Mutating a minibinder against a MABP domain-containing protein

Target, a MABP domain-containing protein or one domain of it: MQFDTPGGPVDIAITDLTVAGWTGRDRAAVDHHIAELAELGVAPPSQVPLYYRCGPELLTQSARIDVLGADSSGEAEPLLVMAEGKLWLGLGSDQTDRALEAHSVAHSKQVCPKPVARALWAFDEVADHLDQIELGSKILENGEWVSYQKGTLAAIRPLADLAQGGGLADGGAMLCGTLGAIGGVRPATRFRMRLADPVLNREITAEYEMRVLPVVA

Starting binder, 64 residues: MKVRFSYRWGGKNKEKEYTFEELKKELKRYLLSSEDFGLSPEQKEIIKKMMKLYREMRKKEEKK

Computed backbone of the complex, before any changes:
Amino acid sequence: MQFDTPGGPVDIAITDLTVAGWTGRDRAAVDHHIAELAELGVAPPSQVPLYYRCGPELLTQSARIDVLGADSSGEAEPLLVMAEGKLWLGLGSDQTDRALEAHSVAHSKQVCPKPVARALWAFDEVADHLDQIELGSKILENGEWVSYQKGTLAAIRPLADLAQGGGLADGGAMLCGTLGAIGGVRPATRFRMRLADPVLNREITAEYEMRVLPVVA
Amino acid sequence: MKVRFSYRWGGKNKEKEYTFEELKKELKRYLLSSEDFGLSPEQKEIIKKMMKLYREMRKKEEKK
């Protein structure tokens, strides 16, 4: 896969994809959420955070993805990529089937493509101000782009800790968790995402549309 | 048994009658889709009310 960097284009062979879940920085809030889900009959995760393994072939830079049925939605997330001993920060979407998620969180992540932006930043350029980096998304709703996610990476566990805990190694990529959806998770036909560095005055953006395939039975 | 519940979610007013299983399913959906725990204060309050209603309905189901 070819990415754009400030130092020019780089070709990275991504052989492993991890999607980290339960990555909120406030552990008491995470534990409370787990307890509420347990009341509803949902088993707690085996650990916090939890590192879901997905096929790296799900990663795509295409501006259009196919989804099965009308009940999936994107989640803007910081993307980590490790290649030749160098760590990169990018932007991706953990598109997830919300109907299947209630049955199996792991399977719900494997059934959707994971769109990623073409741009990467060297992680060491941002590591000292990571909590100031802005993460956001918009969806097309009733003909208008509306704010869907908005915040900073301060809400997510430190990304270096996630890389270590998830065993991120050369050829690995990780989607590192997300922010809550303003107004709640809901389907959309188009998804726009942004990662912004206000210290270095730069941003990464991507946009994709979803084609809904019929569920044939 | 059904219980009526009204709330605001995604800028829209919602009013729905819930069976016990429908409420359980909707709570699971909202909570699972928020596994990174970014619910707004308004959303957290709605979830708290729905959980209270769920617990009340669960008690009635257990007495059957």
């Amino acid at each position: 896969m070819q990415f754009d960097t400030p130092g020019g284009p780089v070709d990275i062979a991504i052989t492993d994809l991890t999607v980290a879940g339960w990555t909120g920085r406030d552990r008491a809030a995470v534990d409370h959420h787990i307890a509420e889900l347990a009341e509803l009959g949902v088993a707690p995760p085996s650990q916090v955070p939890l590192y879901y393994r997905c096929g790296p072939e799900l990663l795509t830079q295409s501006a259009r993805i196919d989804v099965l049925g009308a009940d999936s939605s994107g989640e803007a997330e910081p993307l980590l990529v490790m290649a030749e001993g160098k760590l990169w920060l990018g932007l991706g979407s953990d598109q997830t089937d919300r109907a299947l998620e209630a049955h199996s969180v792991a399977h719900s992540k494997q059934v959707c493509p994971k769109p990623v932006a073409r741009a990467l930043w060297a992680f060491d350029e941002v590591a000292d101000h990571l909590d100031q980096i802005e993460l956001g998304s918009k969806i097309l709703e009733n003909g208008e782009w509306v704010s869907y996610q908005k915040g900073t990476l301060a809400a997510i566990r430190p990304l270096a800790d996630l890389a270590q805990g998830g065993g991120l190694a050369d050829g690995g990529a990780m989607l590192c968790g997300t922010l809550g959806a303003i107004g709640g998770v809901r389907p959309a036909t188009r998804f726009r995402m942004r990662l912004a560095d206000p210290v270095l005055n730069r941003e990464i953006t991507a946009e994709y549309e979803m084609r809904v395939l019929p569920v044939v039975a | 048994m059904k219980v009526r519940f009204s709330y605001r979610w995604g800028g829209k007013n919602k009013e729905k009658e819930y069976t016990f299983e429908e409420l359980k399913k909707e709570l699971k959906r909202y909570l699972l889709s928020s596994e990174d725990f970014g619910l707004s204060p308004e959303q957290k309050e709605i979830i708290k009310k729905m959980m209270k209603l769920y617990r009340e309905m669960r008690k009635k189901e257990e007495k059957k």

The site included a target helix bearing H33, E36, L37, E39 and L40, another helical patch around E101 and A102, and loops near W22 and from G177 to V185. The binder's first helix laid L27, L31 and L32 against the helical surfaces, while its second brought M51, Y54, R55 and R58 to the area around target E39 and L40. All structures and binding effects here were computed, not measured in a laboratory.

W9->L + D36->S likely left complex formation unaffected, according to the prediction. Binder L9 lost tryptophan's hydrogen bond to the target G183 backbone and its contact with G184. Binder S36 gained contacts with target V30 and H33, where aspartate had only grazed W22. Loss and gain may have cancelled, and the starting binder remained the running best.

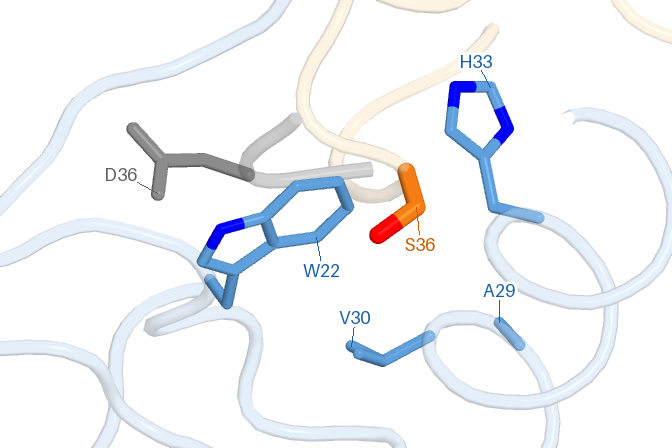
D36->S near target W22, V30 and H33, with the old binder laid onto the new pose, the old side chain gray, the new one orange and target residues blue. Each close-up shows one of several predicted models, with close polar atoms joined by dashes; some don't hold up in repeat predictions, and the text doesn't count them.

Carrying D36->Y + R55->K, the binder was predicted to attach less firmly. Binder Y36 reached target T178 and L179, but K55 merely rested against target E39, where arginine had formed a salt bridge. Keeping the charge did not keep the interaction, which may explain the decline.

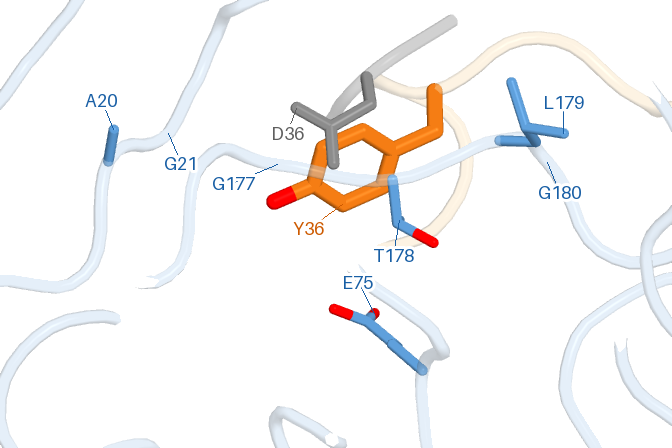
D36->Y beside target G21, T178 and L179.

L31->V + I47->L + Y54->F appeared to impair modelled binding. The shorter V31 lost contact with target E36 and a backbone hydrogen bond to target H33. Binder F54, lacking tyrosine's hydroxyl, could not bond to the target E39 backbone, while position 47 stayed peripheral. Either loss could have mattered.

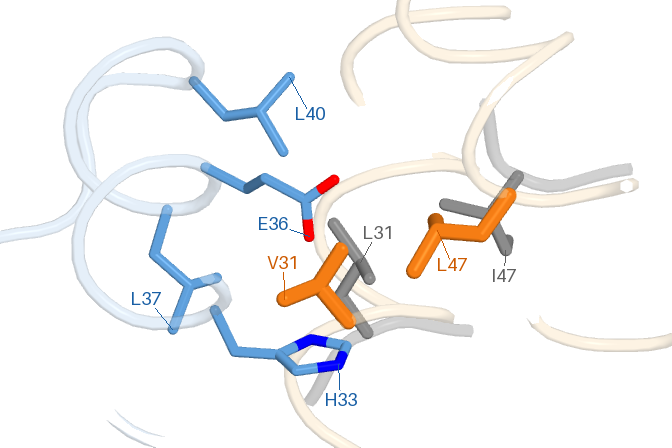
L31->V + I47->L with target H33, E36, L37 and L40.

For L32->V + M51->I + Y54->G, the predicted consequence was far worse binding. Binder L32 had nestled against target L37, E101 and A102, and both M51 and Y54 against target L40. No reliable bound arrangement emerged, so a loss of hydrophobic packing is only an inference, as is a loosening of the helix by glycine.

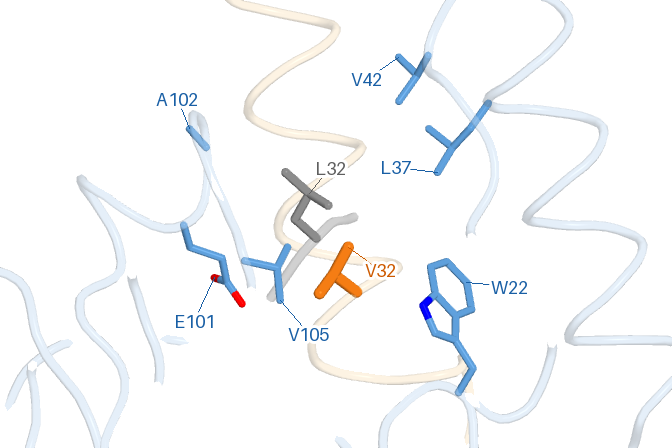
L32->V among target L37, E101 and A102.

With D36->E + Y54->K in place, computed binding fell sharply. The binder could not be placed with confidence, leaving no new contacts to read. Lysine removed the aromatic ring that had covered target L40, a plausible cost, though the longer acid at binder position 36 may also have contributed.

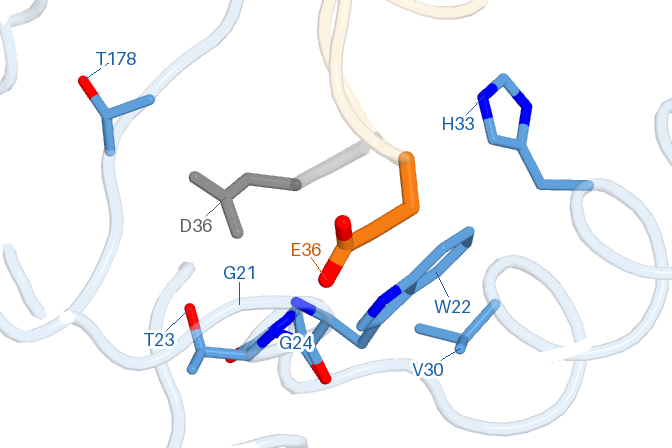
D36->E, laid onto the earlier design's pose, near target W22, T23 and H33.

L32->Y + S34->L was predicted to strongly disfavor complex formation. Binder Y32 added contact with target V42 and a bond to the E101 backbone. However, L34 met target G180 instead of bonding to H33, and binder R29 lost its salt bridge to target D71. The bulkier residues may have disturbed their neighbors' fit.

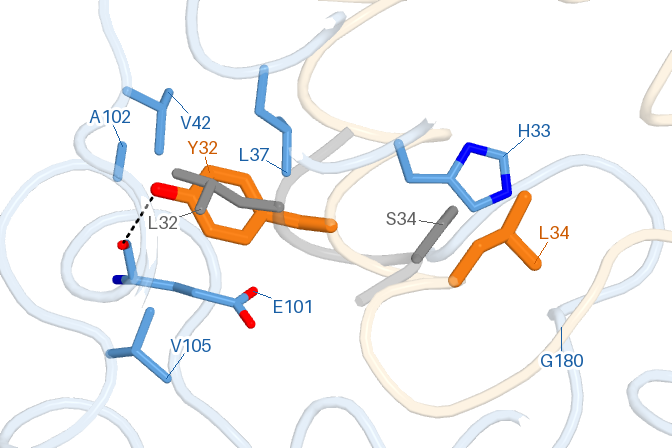
L32->Y + S34->L with target H33, V42, E101 and G180.

Carrying L32->F + S34->G + F37->I, the binder was expected to hold far less firmly. Binder F32 traded target A102 for V42 and V105, G34 lost the bond to target H33, and position 37 moved from target V30 to A155 and L179. Glycine may also have made this stretch of helix less stable.

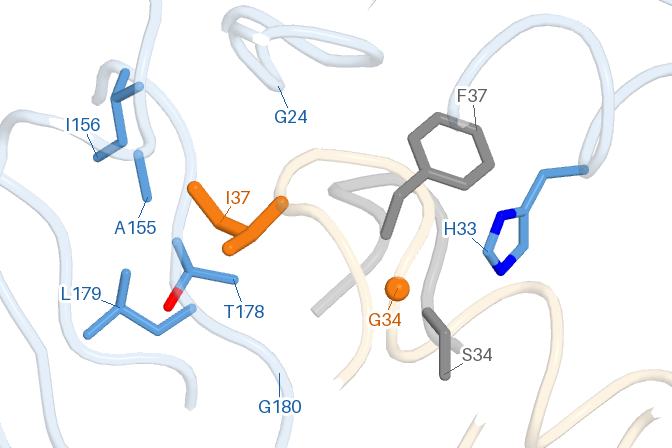
F37->I + S34->G near target H33, A155 and L179.

E35->H + D36->N + F37->S + S40->V appeared to improve binding in the model. Binder E35 and D36 had only brushed target W22. Now H35 lay against target G21 and W22, and N36 hydrogen-bonded to the target backbone at A20, W22 and T23, as well as to the T23 side chain. An amide both donates and accepts hydrogen bonds, which suits exposed backbone. Binder S37 left target V30 for T178 and L179, and V40 newly reached target G180. All four mutations entered the running best, their separate contributions unknown.

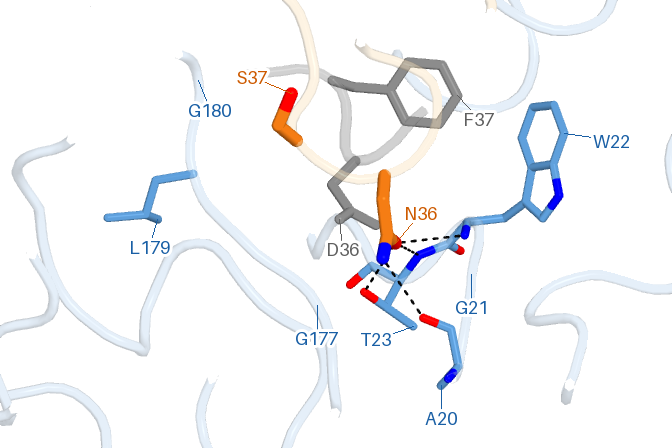
D36->N + F37->S with target A20, G21, W22, T23 and L179.

The computed result of L32->I + S34->G + Y54->E + R55->K was much weaker binding, with no trustworthy pose. The replaced residues had engaged target H33, L37, E39 and L40. Glutamate at binder position 54 would also have put a negative charge near target E39, possibly repelling it.

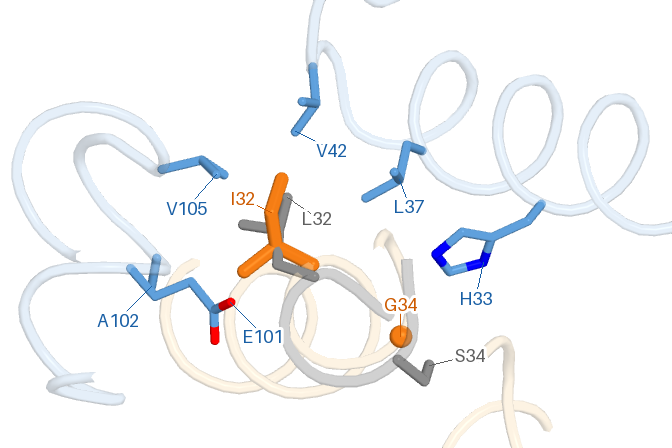
L32->I + S34->G beside target H33, L37 and A102.

With L32->M + V40->I + R55->G in place, predicted binding dropped steeply. Binder M32 kept leucine's partners, and I40 touched target I182 instead of G180. The clearest loss was the salt bridge from binder R55 to target E39, making G55, also a poor helix former, the likeliest cause.

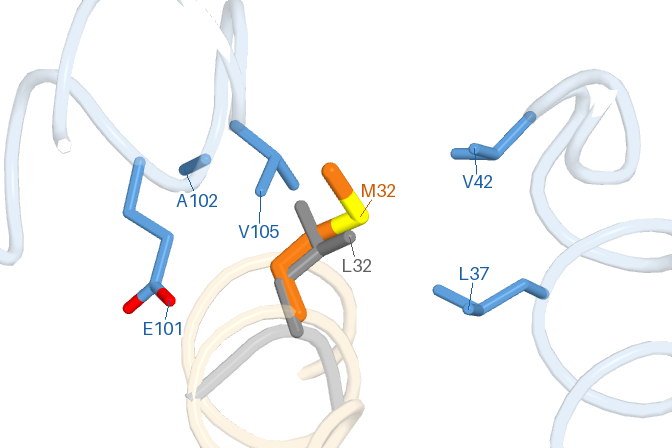
L32->M among target L37, E101 and A102.

L39->A + Y54->R + R58->K likely disfavored complex formation, as modelled. Binder A39 still touched target H33, and K58 had no stable partner. Binder R54 kept the bond to the target E39 backbone but left L40. The binder shifted, gaining backbone bonds elsewhere while its L27 also left target L40, and uncovering that leucine may have outweighed the gains.

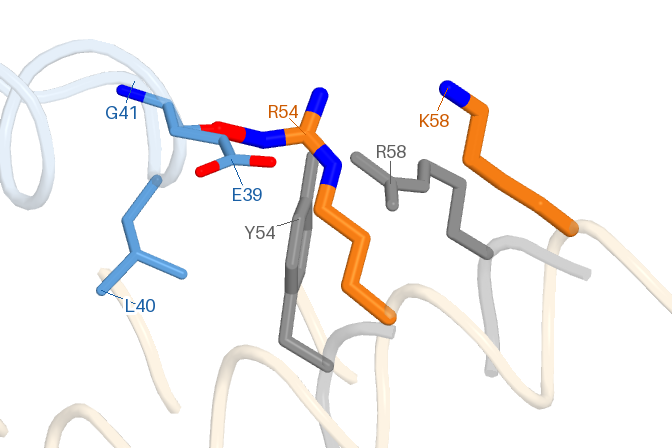
Y54->R + R58->K near target E39 and L40, with the old binder laid onto the new pose.

Carrying L32->I + S37->D, the binder was predicted to grip less firmly. Binder I32 kept target E101 but lost L37 and A102, perhaps because isoleucine branches closer to the backbone than leucine. Binder D37 gave up target T178 and L179 and only skimmed D26, so both positions lost packing.

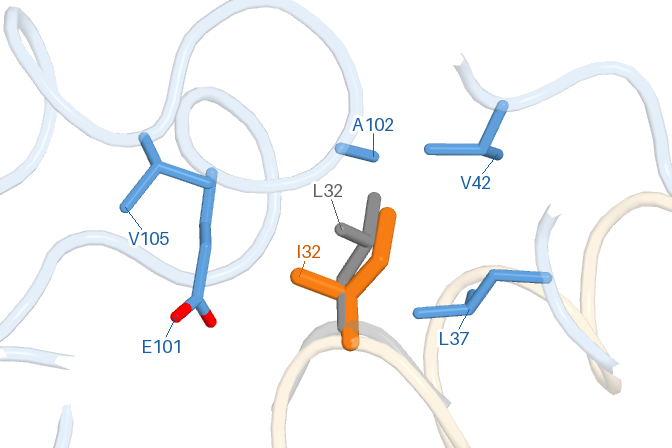
L32->I facing target L37, E101 and A102.

L27->F + K28->H + S34->N + R55->M appeared to impair computed binding severely. Binder L27 and K28 had covered target L40, S34 had bonded to target H33, and R55 had paired with target E39. Methionine cannot form that salt bridge, but without a dependable structure the damage could not be assigned.

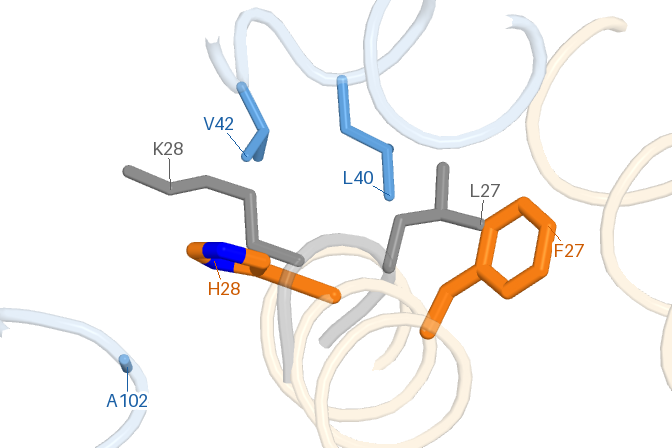
K28->H + L27->F beside target L40, V42 and A102.

For L27->T + L32->Y + H35->Y + R55->N, the prediction was weaker binding. Binder T27 still met target L40, and Y32 reached further, to target V42 and V185. But Y35 lost target G21, and N55 offered target E39 a hydrogen bond in place of a salt bridge. The added contacts apparently did not compensate.

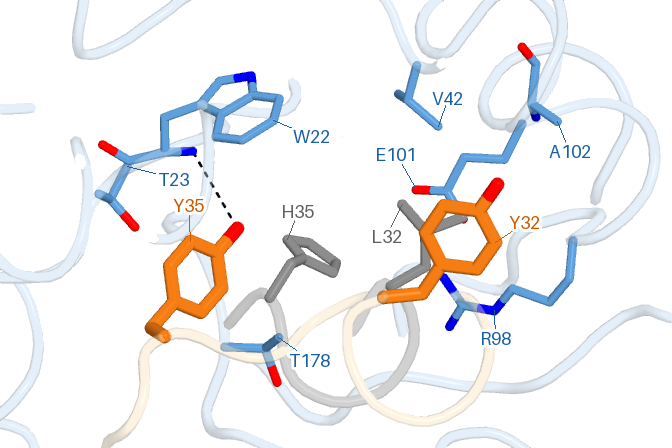
L32->Y + H35->Y near target W22, V42 and A102, with the old binder laid onto the new pose.

With W9->L + S33->A in place, predicted binding rose. The contacts did not explain this: binder L9 made less contact with target G183, and A33 touched target V185 as serine had. Alanine favors helices and suits a nonpolar neighbor, which may have helped. Both mutations joined the running best.

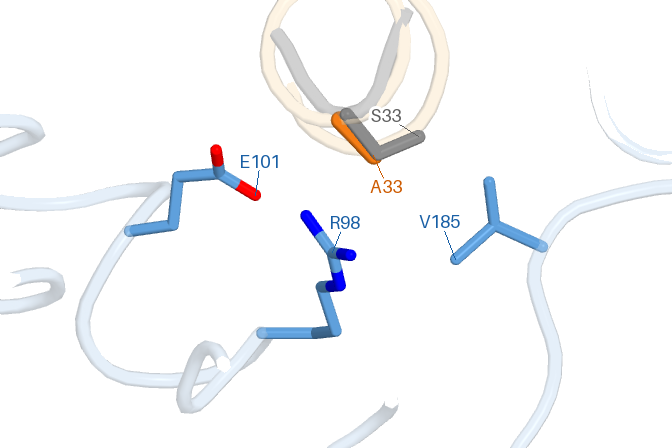
S33->A with target R98, E101 and V185.

R29->Y + L39->T + R58->N was expected to disfavor complex formation. Binder Y29 replaced the salt bridge to target D71 with a hydrogen bond and packing, T39 let go of target H33, and N58 lost the salt bridge to target E39. Poorer charge pairing and lost packing were both plausible causes.

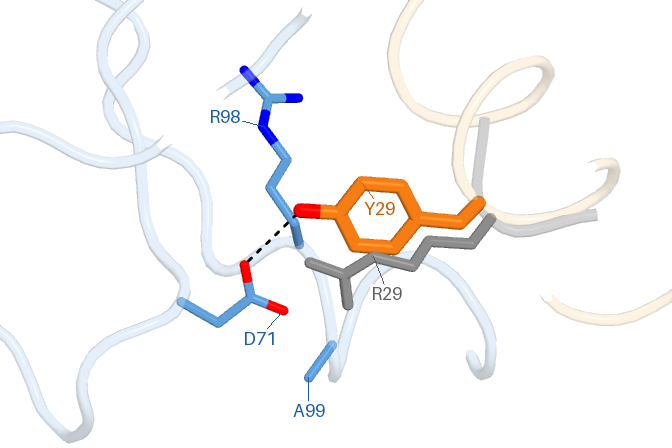
R29->Y beside target D71, R98 and A99.

Carrying K24->N + L32->K + H35->L + R58->Y, the modelled binder attached far less firmly. Binder N24 bonded to the target L40 backbone, and K32 gained contacts but brought a charge among nonpolar target L37, V42 and V105, probably at a cost. Binder L35 lost target G21, Y58 lost target E39, and N36 lost its bond to the target T23 side chain.

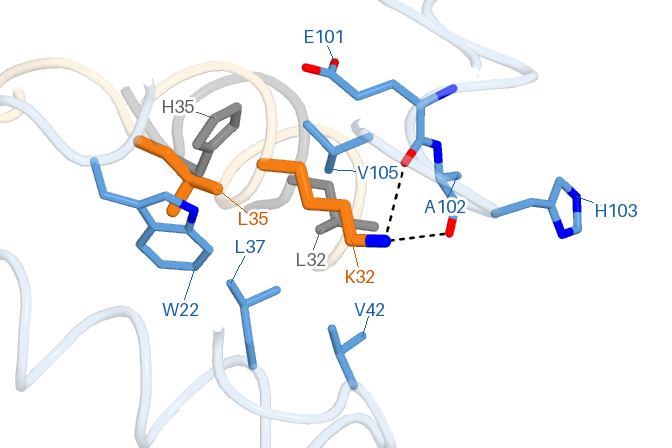
L32->K + H35->L with target W22, L37, V42 and V105.

K14->Y + E21->K + L39->F appeared to improve predicted binding, and became part of the running best. Binder positions 14 and 21 had no lasting target contact before or after. Binder F39 met target H33 as leucine had, and its ring may suit histidine better, though it was never tested alone. Binder L9 and V40 gained packing against target G183 and I182, while S34 and S37 lost hydrogen bonds to target H33 and G180.

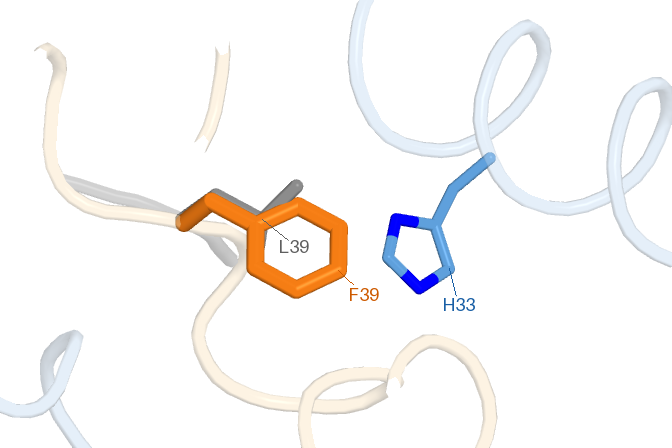
L39->F against target H33.

That design was the best overall, with a confidently modelled interface and far better predicted binding than the start. It carried W9->L + K14->Y + E21->K + S33->A + E35->H + D36->N + F37->S + L39->F + S40->V.

Final binder: MKVRFSYRLGGKNYEKEYTFKELKKELKRYLLASHNSGFVPEQKEIIKKMMKLYREMRKKEEKK

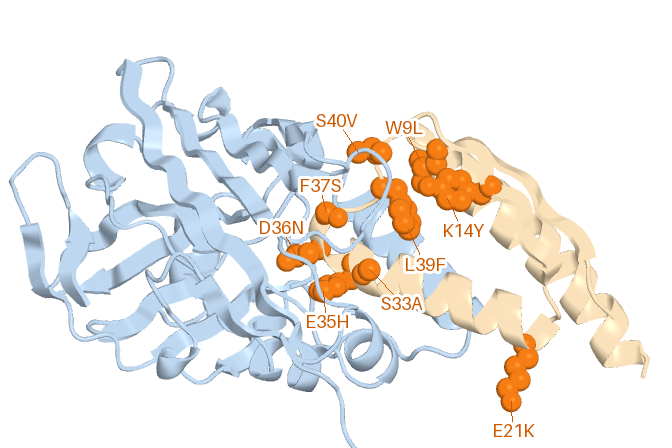
The final complex, with the target pale blue, the binder pale orange and side chains that differ from the start as orange spheres.

Since mutations always came in groups, preferences at single positions are inferences. The predictions favor nonpolar cover for target L37 and L40, supplied by binder L27, L31, L32, M51 and Y54, with the tyrosine also bonding to target backbone. They favor arginines at binder positions 29, 55 and 58 to pair with target D71 and E39. Near the target loops, they favor binder H35 against target W22, an amide at binder position 36 for backbone hydrogen bonds, small residues at 33 and 37, and valine at 40, along with an aromatic ring at 39 beside target H33.

The predictions argue against replacing binder L32, S34, Y54 or R55, since every design that did so fared worse, even when the substitution was conservative or added contacts. They also discourage glycine in the interface helices, charge in the nonpolar patch around binder position 32, and giving up the arginine salt bridges.